Nanobody mutations against an ASCH domain protein

The target is an ASCH domain-containing protein from Chloroflexota.

Target sequence: MSRTKVLWVREPALQAILSGRKRVEVRVGYPNIRRLQRGDVLLLNERYPYRIRDIRVYPSHEALLAHEDPHTIAPHLRPEEVLPALRALYPPEKEALGVYALEIEPIEPSTNSQTDEATQ

The binding site runs along the target's N-terminal strand, R3 to L7, and its flanking loop residues. It also takes in Y30, the helix residues P31, N32 and R35, and a patch around L43 and E46. The binder is a 122-residue nanobody.

Starting binder sequence: QVQLVESGGGLVQAGASLRLSCAASGSSDLDLVTEMGWYRQAPGKQRELVAAIFARVPVTNYADSVKGRFTISRDRAKNMVYLQMNSLKPEDTAVYYCNFELNRPGESEDSWGQGTQVTVSS

Computed backbone of the complex, before any changes:
């Protein structure tokens, strides 16, 4: 059974997600992130439901960018700016937790009942 | 940091009810809480979600094994979260932990209580 989780993203990233340009959110392996599973619903900024389509884990930012398209991660940046931006967010001690690529997709407004069992 | 204290555990017979309480304190950090929940851990098993509720959205998560028997609720004014456990079964025996998740931009973290034991005898 999938579960719902709230995840807060910064406004520029949120707008890129809502427009469909950004499809991969990058986090490090904090306990909350490690508990996420394929099929979980992320309620972005408590408002916008997205399903986790896949979770890919890398040992470093460089390994992540060797396999992920930087345009799907940070479409507002030039490709060469993405690695420095990730390093600024997650320095080496955070990177060591594991670098998580959360691939997400939008959920239709009338989703099947599985994701709404939480009410009452 | 948010500090959590659980209470309400005990030894009961199968079919009985218990109500667990979780008292939260921590002043301004309580405003950062996005999710509050109960987890449980039986000996030799991993800690598992039982029920979770969100600070501002009307969504609740329940483990399949407790749906229809357990109800999570909160009292926002008192910073309390409750778990009403009805129709208890021996397999519900575990240490129950309260968890508050705080979500800050660029990081996520959570706080745990010390746990309260629930034992259900057959």
């Amino acid at each position: 059974m999938s579960r719902t989780k709230v995840l807060w993203v910064r406004e520029p990233a949120l707008q890129a997600i809502l427009s469909g340009r950004k499809r991969v959110e990058v986090r490090v392996g904090y306990p909350n992130i490690r508990r996420l599973q394929r099929g979980d619903v992320l309620l972005l900024n408590e408002r916008y439901p997205y399903r986790i389509r896949d979770i890919r884990v890398y040992p470093s930012h460089e390994a992540l960018l060797a396999h992920e398209d930087p345009h799907t991660i940070a479409p507002h940046l030039r490709p060469e700016e993405v690695l420095p931006a990730l390093r600024a967010l997650y320095p080496p001690e955070k990177e060591a937790l594991g670098v998580y690529a959360l691939e997400i997709e939008p959920i239709e407004p009338s989703t099947n009942s599985q994701t709404d069992e939480a009410t009452q | 940091q948010v500090q959590l204290v659980e209470s309400g555990g005990g030894l009961v017979q199968a079919g009985a009810s218990l109500r667990l309480s979780c008292a939260a304190s921590g002043s301004s950090d309580l405003d950062l809480v996005t999710e509050m929940g109960w987890y449980r851990q039986a000996p030799g098993k991993q800690r598992e979600l039982v029920a979770a509720i969100f600070a501002r959205v009307p969504v609740t998560n329940y483990a399949d094994s407790v749906k229809g028997r357990f109800t999570i609720s909160r009292d926002r004014a008192k910073n309390m979260v409750y778990l009403q456990m009805n129709s208890l079964k021996p397999e519900d025996t575990a240490v129950y932990y309260c968890n508050f998740e705080l979500n800050r931009p660029g990081e996520s973290e959570d706080s745990w209580g010390q746990g309260t034991q629930v034992t259900v005898s057959s």

Numbering is sequential along each chain and follows no antibody scheme. All structures are computed, and every binding outcome is a prediction from a modeled interface, not a measurement. Each trial makes one mutation in the binder and compares it with the parent sequence, the best design up to that point.

Q: In trial 1, if we introduce E35→S in CDR1, does binding go down?

A: Yes, predicted binding drops. Binder E35 forms salt bridges with target R3 and K5, while serine holds no steady contact. A short, neutral side chain probably leaves this positive patch without a partner.

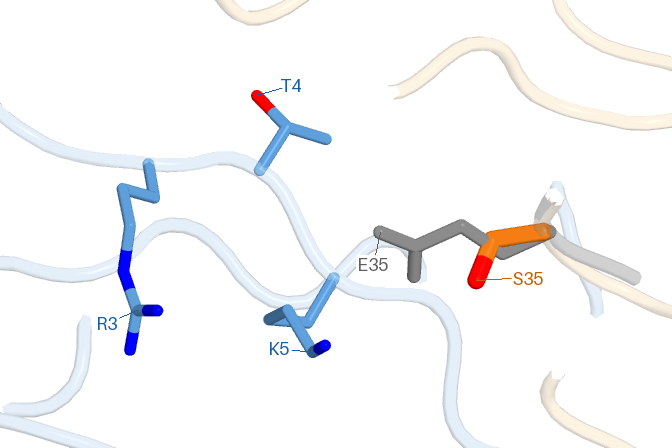
E35→S near target R3, T4 and K5, with the old side chain gray, the new one orange and target residues blue. Dashes in these pictures mark polar contacts in a single prediction; some don't hold up in repeat predictions, and the text doesn't count them.

Q: For trial 2, is D110→Y in CDR3 positive, negative or null for affinity?

A: Negative, the model predicts. Binder D110 loses its salt bridge with target R35, and the tyrosine rests against target P31. Binder Y39 gains contact with that arginine, but apparently too little to make up for trading a small acid for a bulky ring.

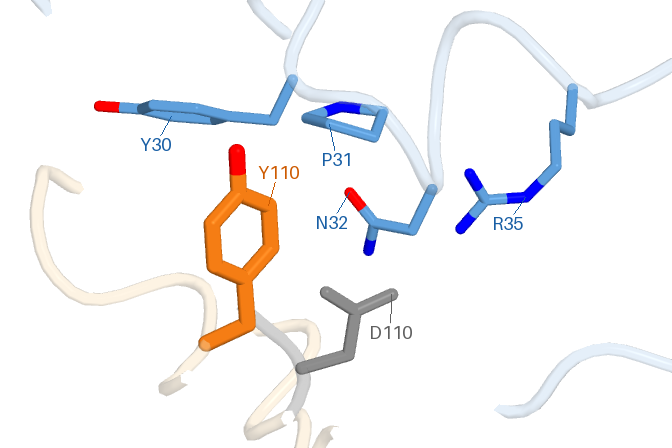
D110→Y near target Y30, P31, N32 and R35.

Q: Is trial 3's N61→L, in CDR2, likely to make the binder stickier?

A: No, it is predicted to be far less sticky. Binder N61 lies against target R3 and hydrogen-bonds to the backbone of target T4. Leucine's side chain cannot make that bond, which may be why the variant has no reliable pose.

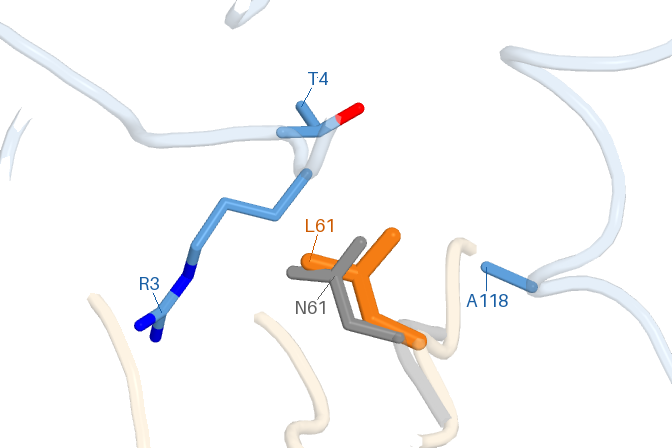
N61→L laid onto the earlier design's pose, with target R3, T4 and A118.

Q: Is binding diminished in trial 4's CDR3 variant, N103→V?

A: No, predicted binding is enhanced. Binder N103 hydrogen-bonds to the backbone of target V6 and touches target W8, whereas valine has no lasting contact. The gain may be indirect, since new hydrogen bonds join binder Y39 to target R35 and binder S108 to the backbone of target N32. V103 enters the parent sequence.

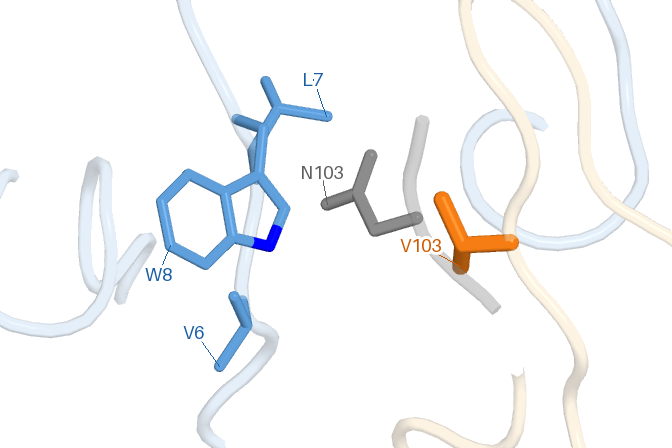
N103→V near target V6, L7 and W8.

Q: Is D110→E, in trial 5, likely to harm binding?

A: No, it is predicted to be neutral. Like the aspartate in the current parent, the longer acid touches target P31 and pairs with target R35. Binder P105 now meets target W8, while the hydrogen bonds gained in trial 4 disappear. The parent keeps D110.

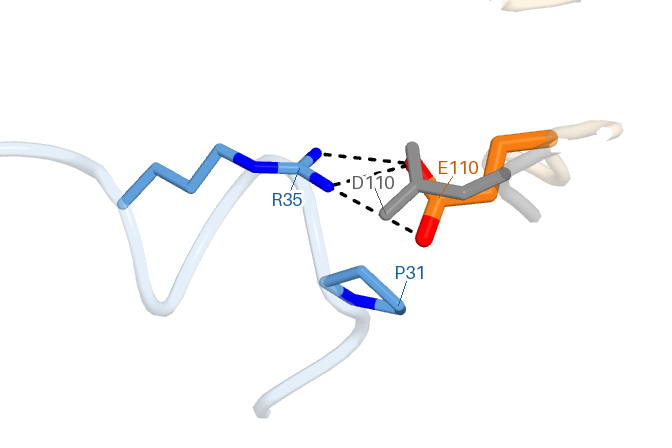
D110→E near target P31 and R35.

Q: Consider trial 6, F54→L in CDR2. Does it raise, lower or preserve binding?

A: It raises predicted binding. Binder F54 lies across target T4, K5 and V6. Leucine only grazes T4 and V6, and binder T34 loses its contact with target V6. These losses do not explain the gain, though a smaller hydrophobic group may sit more easily against the strand. L54 joins the parent sequence.

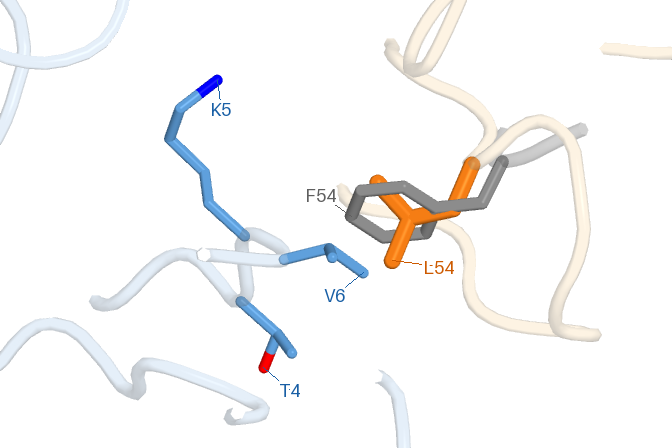
F54→L near target T4, K5 and V6.

Q: If trial 7 introduces S108→A in CDR3, does binding go down?

A: No, it holds steady in the model. Binder S108 hydrogen-bonds to the side chain and backbone of target N32. Alanine gives up those bonds but nestles against target Y30 and N32, suggesting that the hydroxyl is dispensable. The parent keeps S108.

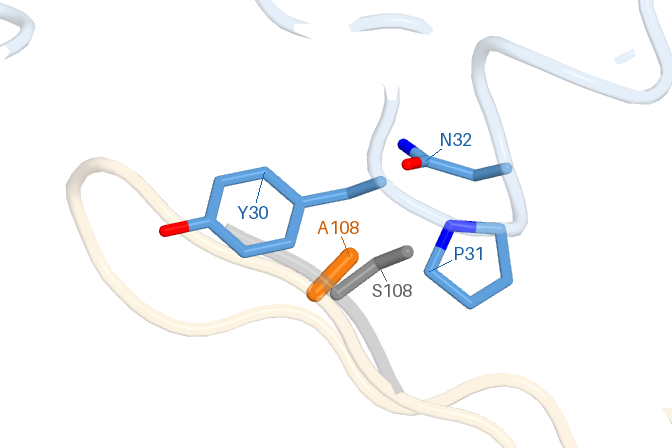
S108→A near target Y30, P31 and N32.

Q: How does trial 8's E35→A rate for affinity: positive, negative or null?

A: Strongly negative, by prediction. Alanine cannot form the salt bridges with target R3 and K5, and the model finds no convincing pose. As with serine, removing the acid next to these basic residues is the likely cause.

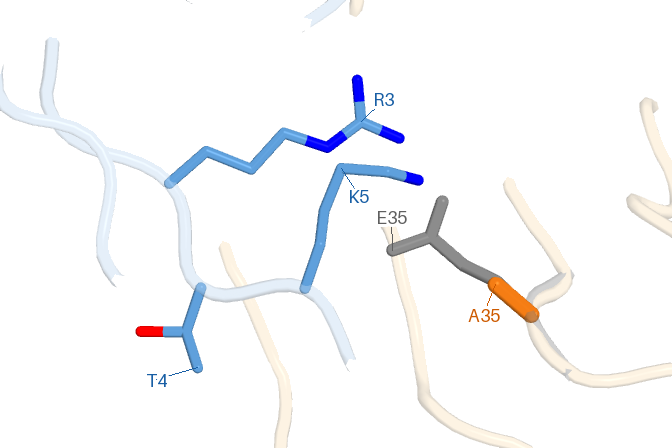
E35→A laid onto the earlier design's pose, with target R3, T4 and K5.

Q: In trial 9, is V103→Q likely to make the binder stickier?

A: Yes, it is expected to be stickier. Binder V103 only brushes target N32, whereas glutamine hydrogen-bonds to the backbone of target V6 and W8. Binder T34 also regains target V6. The longer amide probably reaches the backbone more comfortably than the original asparagine. Q103 is carried forward.

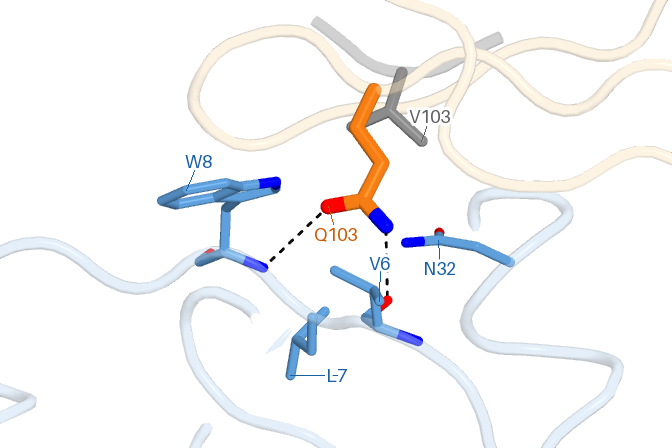
V103→Q near target V6, L7, W8 and N32.

Q: Is binding diminished in the S108→K variant of trial 10?

A: Yes, predicted binding is greatly diminished. The serine's bonds to target N32 vanish and lysine finds no stable partner, although the backbone of binder G106 gains a hydrogen bond to target Y30. Since alanine is tolerated, lysine's length or its charge on this basic surface is the likelier problem.

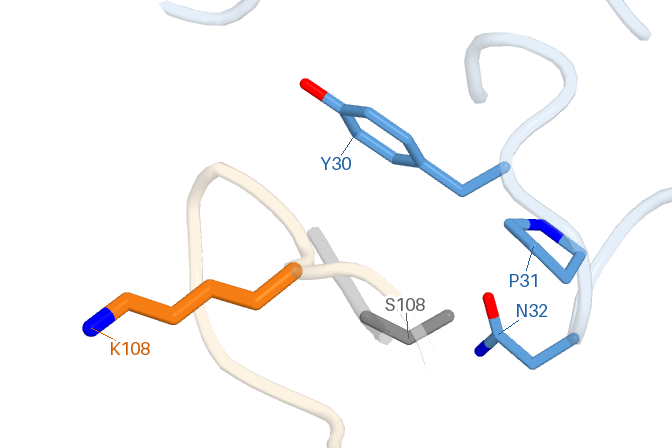
S108→K near target Y30, P31 and N32.

Q: Is trial 11's E101→R, in CDR3, likely to be harmful to binding?

A: Yes, it is predicted to be very harmful. Binder E101 forms salt bridges with target K5 and R35 and touches target N32. The arginine variant has no dependable pose, plausibly because charge reversal turns attraction into repulsion.

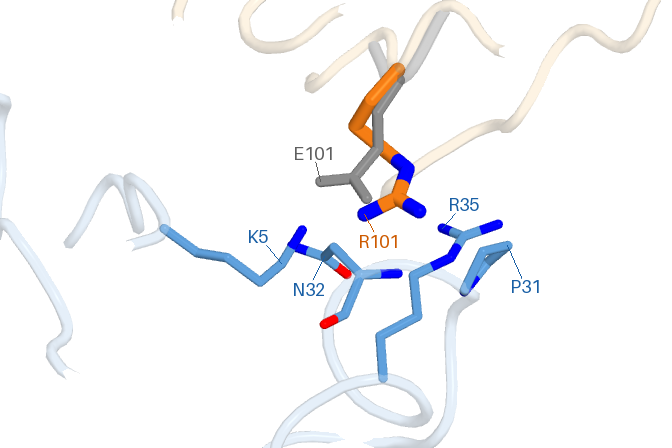
E101→R laid onto the earlier design's pose, with target K5, P31, N32 and R35.

Q: Take L54→K in trial 12. Does it raise, lower or preserve binding?

A: It lowers computed binding. Lysine keeps leucine's contact with target V6 and adds a hydrogen bond to the backbone of target T4. The backbone of binder G106 also bonds to target Y90. The added contacts do not explain the decline, but placing a positive charge near target K5 may be costly.

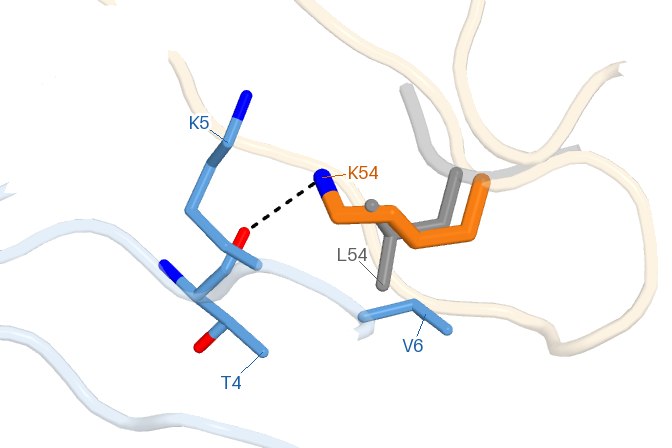
L54→K near target T4, K5 and V6.

Q: Does binding go down if we introduce D110→T in trial 13?

A: No, predicted binding stays level. Threonine still touches target P31 but loses the salt bridge to target R35. Binder N99 and Y39 make new contacts with that arginine and may compensate. The salt bridge therefore looks replaceable, which points to bulk as part of tyrosine's trouble. The parent keeps D110.

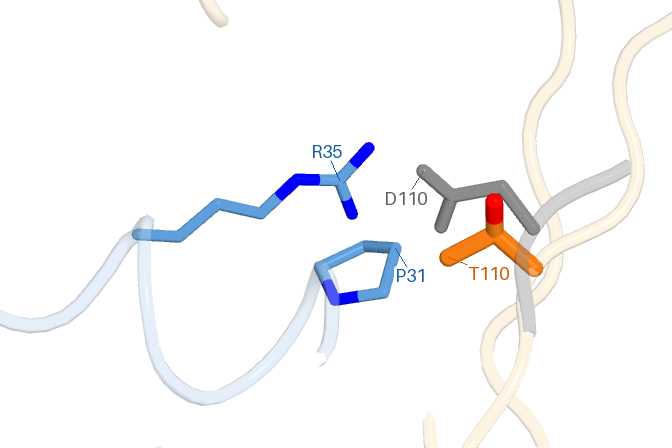
D110→T near target P31 and R35.

Q: For trial 14, is E35→D positive, negative or null for affinity?

A: Null, according to the model. The shorter acid loses the salt bridges to target R3 and K5, instead lying against K5 and hydrogen-bonding to the backbone of target V6. Other contacts shift too. Set beside serine and alanine, this suggests that negative charge matters more than the exact pairing. The parent keeps E35.

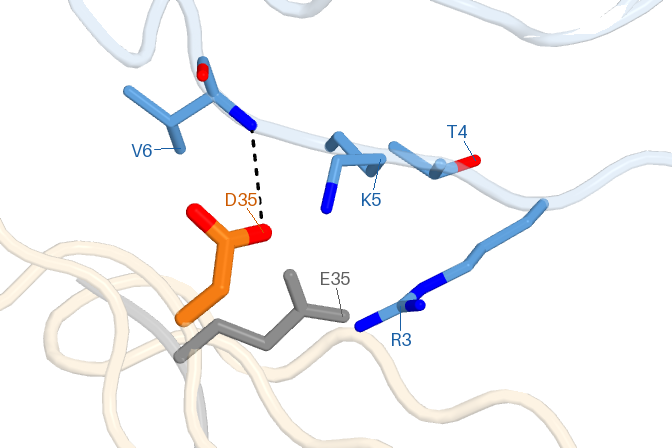
E35→D near target R3, T4, K5 and V6.

Q: Is T34→P in CDR1, trial 15, likely to make the binder stickier?

A: No, much less sticky is the prediction. Proline touches target V6 just as threonine does, but binder Q103 loses its bond to the backbone of target W8, and binder D110 leaves target P31. Proline's rigid backbone may distort CDR1 and unsettle CDR3.

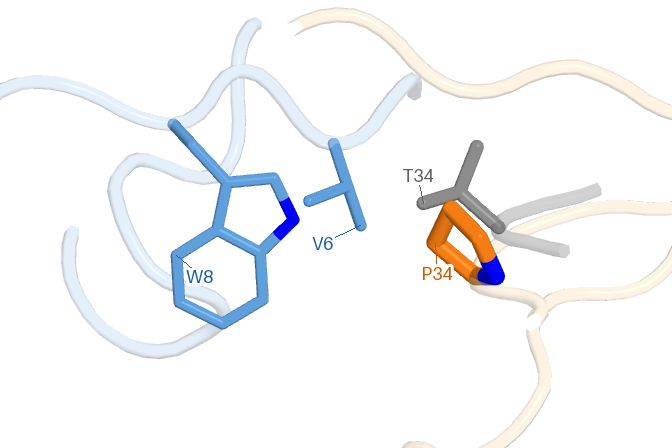
T34→P near target V6 and W8.

Q: Is binding diminished in trial 16's CDR2 variant, V57→A?

A: No, predicted binding is essentially undiminished. Binder V57 rests on target L43 and E46, while alanine keeps no regular contact, so this packing seems to contribute little. The parent keeps V57.

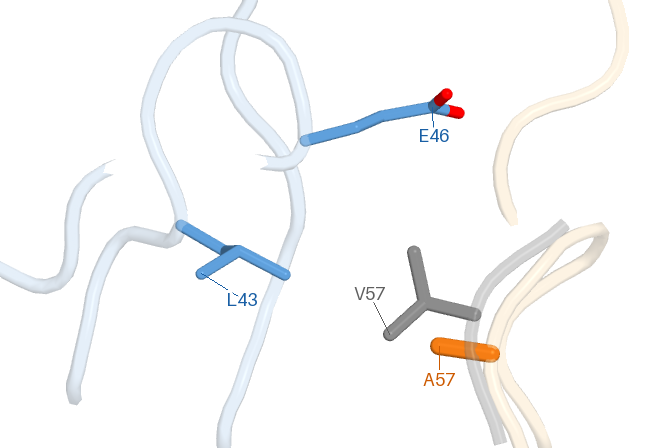
V57→A near target L43 and E46.

The best design overall comes from trial 9. It carries F54→L and N103→Q, the latter by way of valine, and is predicted to bind far better than the start, with a confidently modeled interface.

Final binder sequence: QVQLVESGGGLVQAGASLRLSCAASGSSDLDLVTEMGWYRQAPGKQRELVAAILARVPVTNYADSVKGRFTISRDRAKNMVYLQMNSLKPEDTAVYYCNFELQRPGESEDSWGQGTQVTVSS

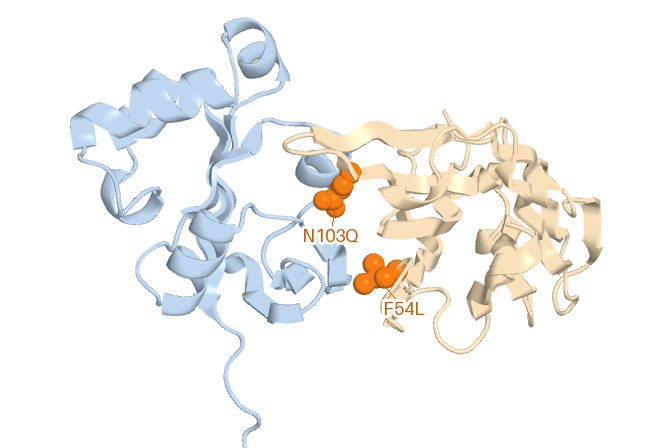
The whole final complex, with the target pale blue, the binder pale orange and side chains that differ from the start as orange spheres.

The predictions favor a binder that meets this target's positive charges with acids and its exposed backbone with amides. On the binder, that means glutamate or aspartate at 35 by target R3 and K5, and glutamate at 101 between target K5 and R35. It also means asparagine at 61 for the backbone of target T4, and glutamine at 103 for that of target V6 and W8.

Binder position 54 does best with leucine, and 108 suits a small residue. Position 110 accepts either acid or threonine, and 57 tolerates alanine. The predictions argue against positive charge at 54, 101 or 108, serine or alanine at 35, leucine at 61, tyrosine at 110 and proline at 34.